Antibody mutations against a DUF4911 domain-containing protein

The starting design is an antibody Fv that the prediction cannot seat reliably anywhere on its target, a DUF4911 domain-containing protein from Syntrophales.

Target: MIKKWFKLKRNHIAPVQFIVEGYEGMATVSTIDSHSAIIQICIMPDFVQEIVCVMESLKNKYFLEEIKYY

Starting design: VH: QVQLQESGPGLVKPSQTLSLTCTVSGYSSTNMGAINWIRQHPGKGLEWIGYIQPSGSTKYNPSLKSRVTISRDTSKNQFSLKLSSVTAADTAVYYCARLDVLFPYWGQGTLVTVSS VL: DVVMTQSPLSLPVTLGQPASISCRSSQSLLSSNGLIYLEWFQQRPGQSPRLLIYGASFRYSGVPDRFSGSGSGTDFTLKISRVEAEDVGVYYCYQRLQSPRTFGQGTKLEIK

Predicted complex (target, then binder):
């Protein structure tokens, strides 16, 4: 499993989650901190490039900012 | 923009295999997703047949699982539905579709009639 | 299978008046991830279905704001605040939480 973290607007968490999880078997989304609107994307290793492309296509509409999270 | 088009014979005889192709334009690494097959019986509602994921993994409606195969031609953006041992009950409009929120697009549908 | 039951099956409406369509699922559509996997589709005469509402209450891009969805658990509603002539067609609720994915029977909306 490959993990990536994004900060976004709180009202965009659900739409982004529906979009990413629409790619069934490729990735799942978890809300890490709903107050600061941080989500974790768990990506199947075979689909990292595809999911990265999806997140890039969503970046401007949903104001996604990739972050490091430990 | 992703566009989907169904093609195949409009008439199939009972006991034969129904074979349809979904041609997908604009399908790429930035807009990949599961391709679903759905059918609509005359004067009735919609029935989900199954899908194929970008990985090649498939899932089928248990009501049809023994008779259905969904596949992809990896050298083309074409997806195939095969339904074996058809009867008149398989007469329907067949759609291929993306059912995800980013690209919720359906083909135009193709009528398949199962008749002698 | 999750059975999706729509009411009414036929809905004649006066132009400009509100319309309301119910959908009941035989199982909860609320996932452990907090999302509701209930969608509404519209099929205009002679056309393929198109997505109106996802997640029970989110309008798909480009859908007029006279369409709204509500509900949770097993009881869901699609509302049209003021029916227009272009709204004629069949409306389907749809679930994708459980396999197989299933649709309601459809509600035919007509202008009377």
């Amino acid at each position: 499993m490959i993990k990536k973290w994004f900060k976004l607007k709180r009202n965009h968490i659900a739409p982004v989650q529906f979009i990413v999880e629409g790619y069934e078997g490729m990735a799942t989304v978890s809300t890490i901190d709903s107050h600061s609107a941080i989500i974790q994307i768990c990506i199947m290793p075979d689909f990292v490039q595809e999911i990265v492309c999806v997140m890039e296509s969503l970046k401007n509409k949903y104001f996604l900012e990739e972050i490091k999270y430990y | 923009q992703v566009q989907l088009q169904e093609s195949g014979p409009g008439l199939v005889k009972p006991s034969q295999t129904l074979s349809l192709t979904c041609t997908v334009s604009g399908y790429s690494s930035t807009n990949m997703g599961a391709i679903n097959w759905i059918r609509q019986h005359p004067g009735k509602g919609l029935e989900w047949i199954g899908y194929i994921q970008p990985s090649g993994s498939t899932k089928y409606n248990p009501s049809l699982k023994s008779r259905v195969t969904i596949s992809r031609d990896t050298s083309k953006n074409q997806f195939s539905l095969k339904l074996s041992s058809v009867t008149a009950a398989d007469t329907a409009v067949y759609y291929c579709a993306r059912l995800d929120v980013l690209f919720p697009y359906w083909g135009q549908g193709t009528l398949v009639t199962v008749s002698s | 299978d999750v059975v999706m039951t729509q009411s009414p099956l036929s809905l004649p409406v006066t132009l400009g008046q509100p319309a309301s369509i119910s959908c009941r699922s035989s199982q909860s559509l609320l996932s452990s991830n907090g999302l509701i996997y209930l969608e509404w589709f519209q099929q205009r005469p002679g056309q393929s279905p198109r997505l109106l509402i996802y997640g029970a209450s989110f309008r798909y891009s480009g859908v007029p704001d006279r369409f709204s969805g509500s509900g949770s658990g097993t009881d869901f509603t699609l509302k049209i605040s003021r029916v227009e002539a272009e709204d004629v067609g069949v409306y389907y609720c749809y679930q994708r939480l459980q396999s197989p994915r299933t649709f309601g029977q459809g509600t035919k909306l007509e202008i009377k």

All structures and binding changes here are computed, with nothing measured at the bench. Residues are numbered sequentially along each chain. H: and L: mark the antibody's heavy and light chains, and target residues have no prefix. Each variant is built on the best design so far, the reference, and compared with it.

We begin with L:L35->R/L:S61->N, in CDR-L1 and CDR-L2, where neither original residue has a defined partner. The variant ranks lower. It too lacks a settled pose, so contacts cannot tell us why.

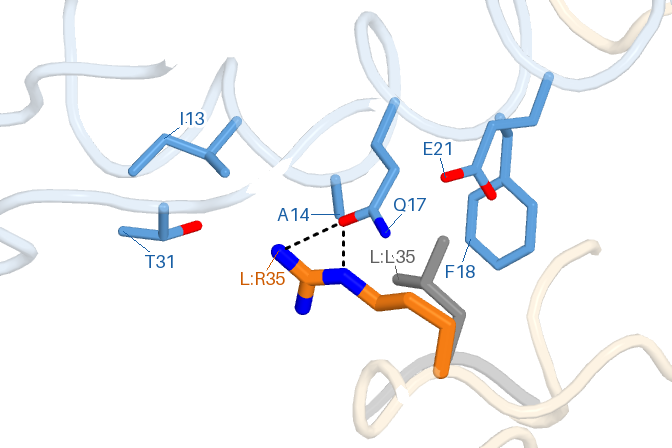
L:L35->R with target Q17, F18 and E21; in close-ups, the old side chain is gray, the new one orange and the target blue. Dashes in these pictures mark polar contacts in a single prediction; a bond that most other predictions lack is treated as absent in the text.

H:M32->E puts a charge in CDR-H1, replacing a methionine with no known contact. Predicted affinity falls, and the placement remains too uncertain to suggest a cause.

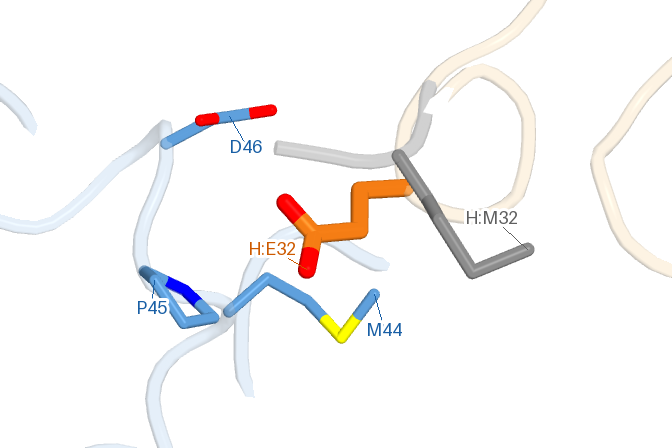
H:M32->E with target M44, P45 and D46, the old binder laid onto the new pose.

L:L35->W/L:Y54->K enlarges the CDR-L1 leucine and swaps a framework tyrosine for lysine, both still without assigned partners. This is a poorer predicted binder, again with no dependable interface to interpret.

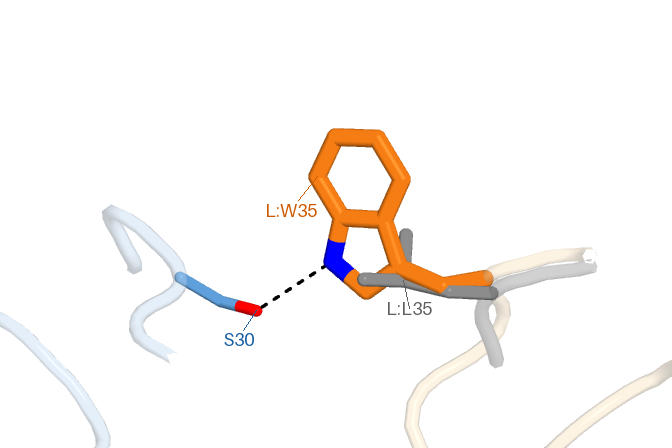
L:L35->W with target S30, the old binder laid onto the new pose.

H:S29->G/L:G55->S removes a small side chain from CDR-H1 and adds one to CDR-L2, at sites with no established contacts. The pair is predicted to diminish binding, and the antibody stays unplaced.

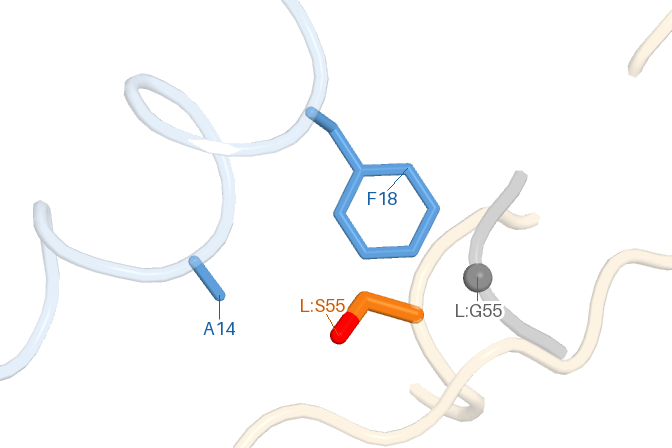
L:G55->S with target A14 and F18.

H:P54->M/H:R98->I replaces a CDR-H2 proline and a CDR-H3 arginine, neither yet tied to a target residue. It ranks lower, with no trustworthy pose to explain the drop.

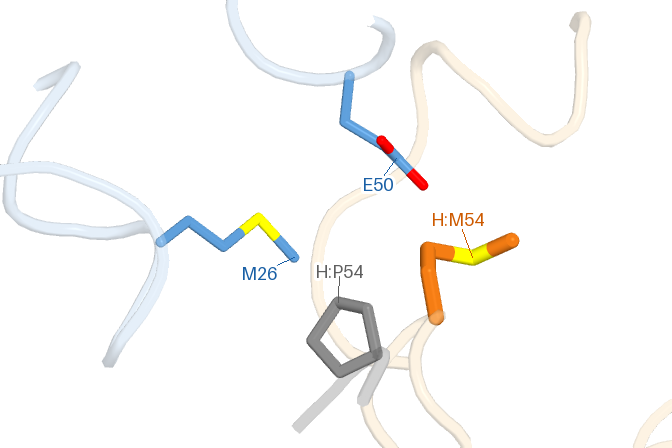
H:P54->M with target M26 and E50.

H:D100->N neutralizes a CDR-H3 aspartate that likewise has no defined partner. The variant is a better predicted binder and becomes the reference. A credible pose now appears, with H:N100 lying against G22 and hydrogen bonding to its backbone. An amide can donate a hydrogen bond where aspartate cannot, and shedding negative charge probably helps near the target's E21 and E24.

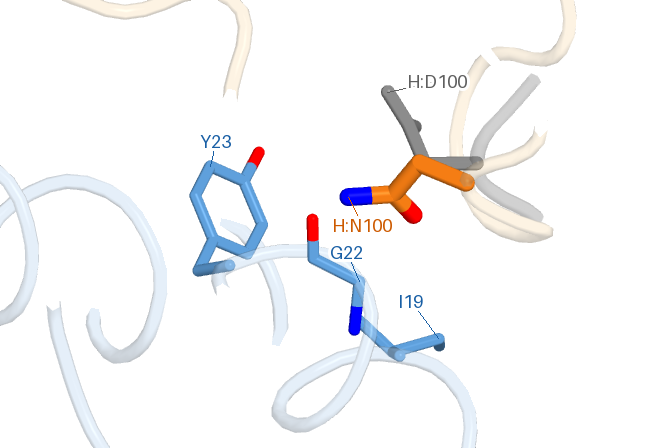
H:D100->N with target I19, G22 and Y23.

L:Y54->H alters the framework tyrosine, which in this pose rests against F18 on a target helix. Predicted affinity falls sharply, and the pose is no longer reliable. The smaller, more polar histidine probably covers that phenylalanine less well.

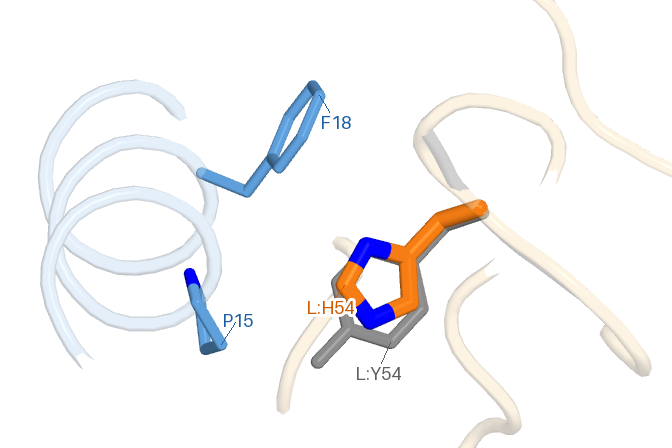
L:Y54->H with target P15 and F18, the variant laid onto the earlier design's pose.

H:N100->K/L:Y37->N changes the asparagine bonded to G22 and a CDR-L1 tyrosine that contacts F18 and E21, hydrogen bonding to the latter. The variant is predicted to bind far worse, and no clear pose survives. Lysine may be too long to fit beside G22, and asparagine lacks a ring to cover F18, but we cannot separate the effects.

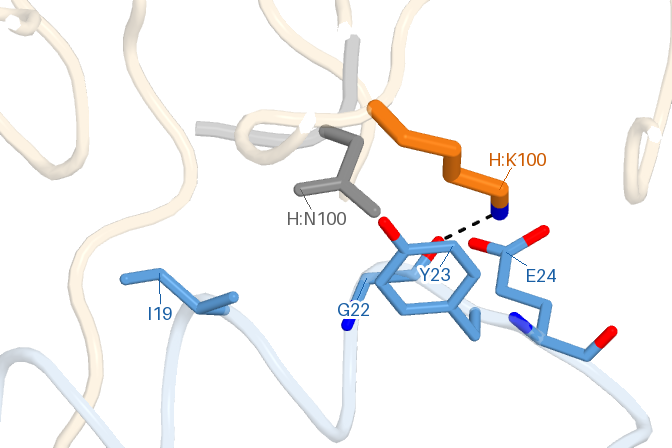
H:N100->K with target I19, G22, Y23 and E24.

H:Y51->F/H:N100->S takes the hydroxyl from a CDR-H2 tyrosine that grazes E24 and shortens the asparagine at G22. It ranks lower. H:F51 makes no lasting contact, while H:S100 only brushes I19 and G22. Serine may be too short to keep the backbone hydrogen bond, though the missing tyrosine hydroxyl could also matter.

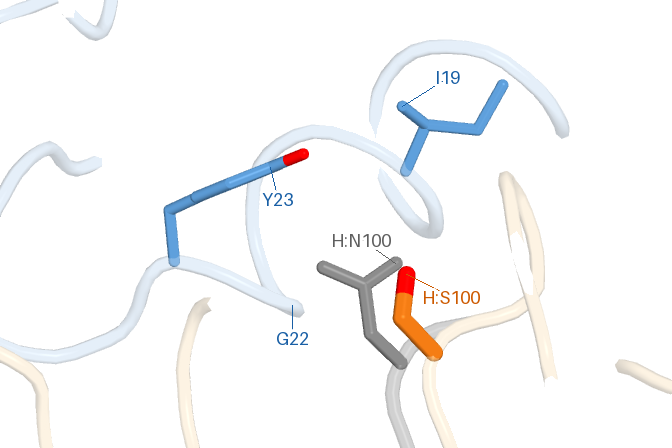
H:N100->S with target I19, G22 and Y23.

L:L35->G removes the side chain that sits against A14, Q17 and F18. This is a much poorer predicted binder, with no settled placement. The likely cost is lost nonpolar cover over the helix, perhaps with a floppier loop as well.

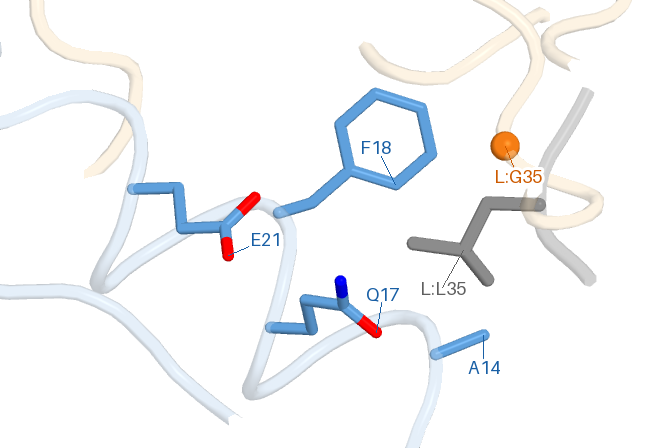
L:L35->G with target A14, Q17, F18 and E21.

H:N31->I/L:Y37->W replaces a CDR-H1 asparagine touching E50 and the tyrosine at F18 and E21. Predicted affinity rises greatly, and this becomes the reference. H:I31 nestles against C53 and V54 on a second helix, and its backbone hydrogen bonds to Y23. L:W37 still contacts F18 and E21, without the tyrosine's hydrogen bond.

The surrounding interface shifts too. H:Y51 settles against E24, H:Q53 bonds to that residue's backbone, and H:N100 gains contact with Y23. Meanwhile L:L35 leaves A14, L:F58 leaves P15, and L:R96 loses its salt bridge to E21. Isoleucine plausibly suits the nonpolar patch and tryptophan offers F18 a broader ring, but neither can claim the gain alone.

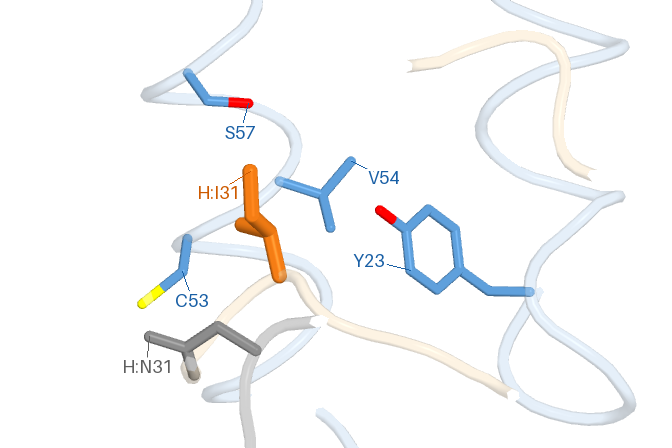
H:N31->I with target Y23, C53, V54 and S57, the old binder laid onto the new pose.

L:Y54->R changes the tyrosine that now lies on both P15 and F18. The mutation is predicted to diminish binding severely, and the pose becomes uncertain. As with histidine, the result suggests that this nonpolar surface prefers a large, uncharged ring.

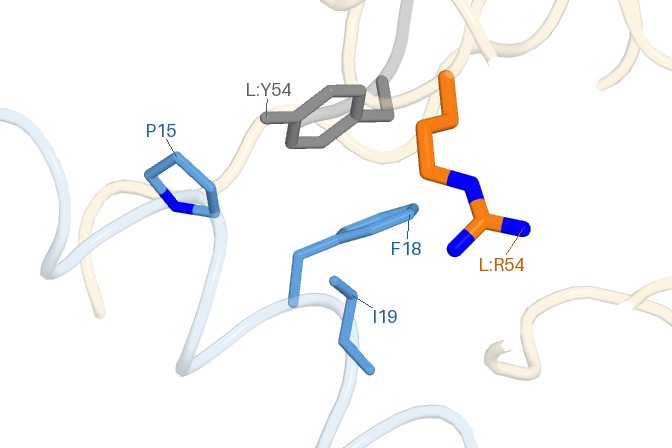
L:Y54->R with target P15, F18 and I19.

H:R98->S/H:L102->I alters two CDR-H3 residues, an arginine hydrogen bonded to Y23 and a leucine lying against I19 and L58. The variant ranks far lower. H:I102 keeps the leucine's partners, but H:S98 has no persistent contact. Despite some new contacts elsewhere, H:N100 loses its bonds to the backbone of I19 and G22, and H:I31 leaves V54. Losing the arginine, changing the leucine's branching, or both may unsettle the loop.

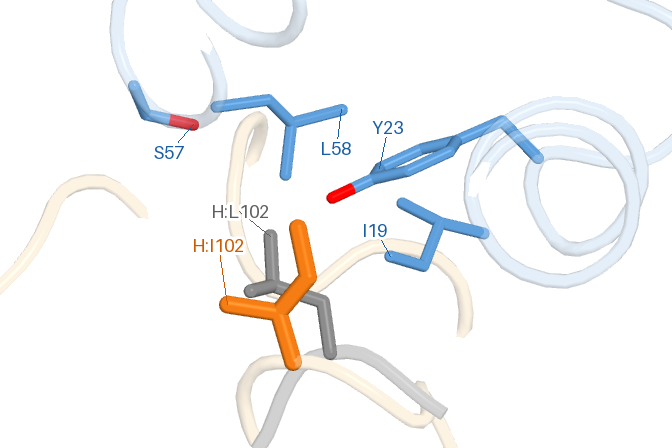
H:L102->I with target I19, Y23, S57 and L58.

H:Y51->S/L:L35->T shrinks the tyrosine against E24 and the leucine against Q17 and F18. It is predicted to bind worse. H:S51 loses touch with the target, while L:T35 stays on F18 and hydrogen bonds to Q17. H:N100 trades its bonds to the helix backbone for one to Y23. The new polar contacts apparently fail to repay the lost packing and backbone bonds.

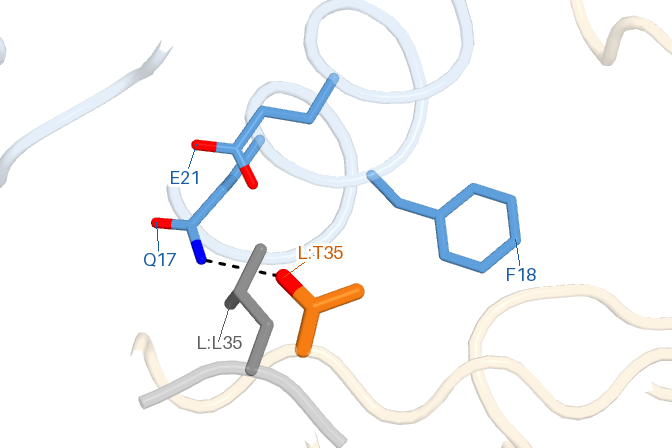
L:L35->T with target Q17, F18 and E21.

H:R98->M/L:L35->M puts methionine in place of both the arginine bonded to Y23 and the leucine at Q17 and F18. Predicted affinity falls. L:M35 keeps those contacts and also reaches E21, and CDR-H1 picks up others, but H:M98 holds nothing consistently. The missing bond to Y23 is a plausible cause, although the two mutations are not tested apart.

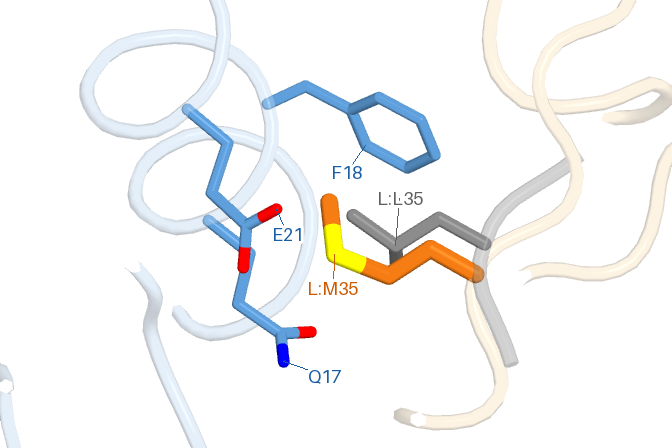
L:L35->M with target Q17, F18 and E21.

The best design overall is therefore the one carrying H:N31->I/H:D100->N/L:Y37->W. It ranks far above the start and has a confidently predicted interface.

Final design: VH: QVQLQESGPGLVKPSQTLSLTCTVSGYSSTIMGAINWIRQHPGKGLEWIGYIQPSGSTKYNPSLKSRVTISRDTSKNQFSLKLSSVTAADTAVYYCARLNVLFPYWGQGTLVTVSS VL: DVVMTQSPLSLPVTLGQPASISCRSSQSLLSSNGLIWLEWFQQRPGQSPRLLIYGASFRYSGVPDRFSGSGSGTDFTLKISRVEAEDVGVYYCYQRLQSPRTFGQGTKLEIK

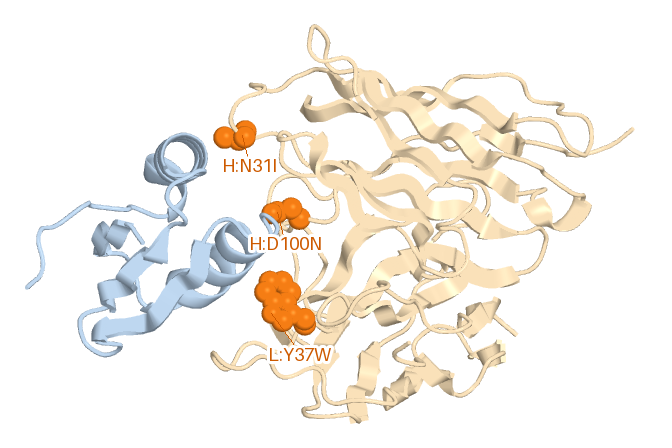
The final complex, with the target pale blue, the binder pale orange and the side chains that differ from the start as orange spheres.

So what does this target want? The predictions favor aromatic and nonpolar cover around F18, supplied by L:L35, L:W37, L:Y54 and L:F58. They also favor aliphatic side chains on the neighboring patch, with H:V101 and H:L102 at I19, H:L102 at L58, and H:I31 at C53 and V54.

At the end of the helix bearing F18, they favor a neutral amide, H:N100, bonding to the backbone of I19 and G22. Polar partners surround it: H:R98 bonds to Y23, L:N33 bonds to E21, and L:R96 and L:R101 form salt bridges with E24, which H:Y51 and H:Q53 also contact.

The clearest things to avoid, by these predictions, are aspartate at H:100, histidine or arginine at L:54, and glycine at L:35. Replacing H:R98 or H:Y51, or putting lysine or serine at H:100, also looks unfavorable, though that evidence comes only from paired mutations.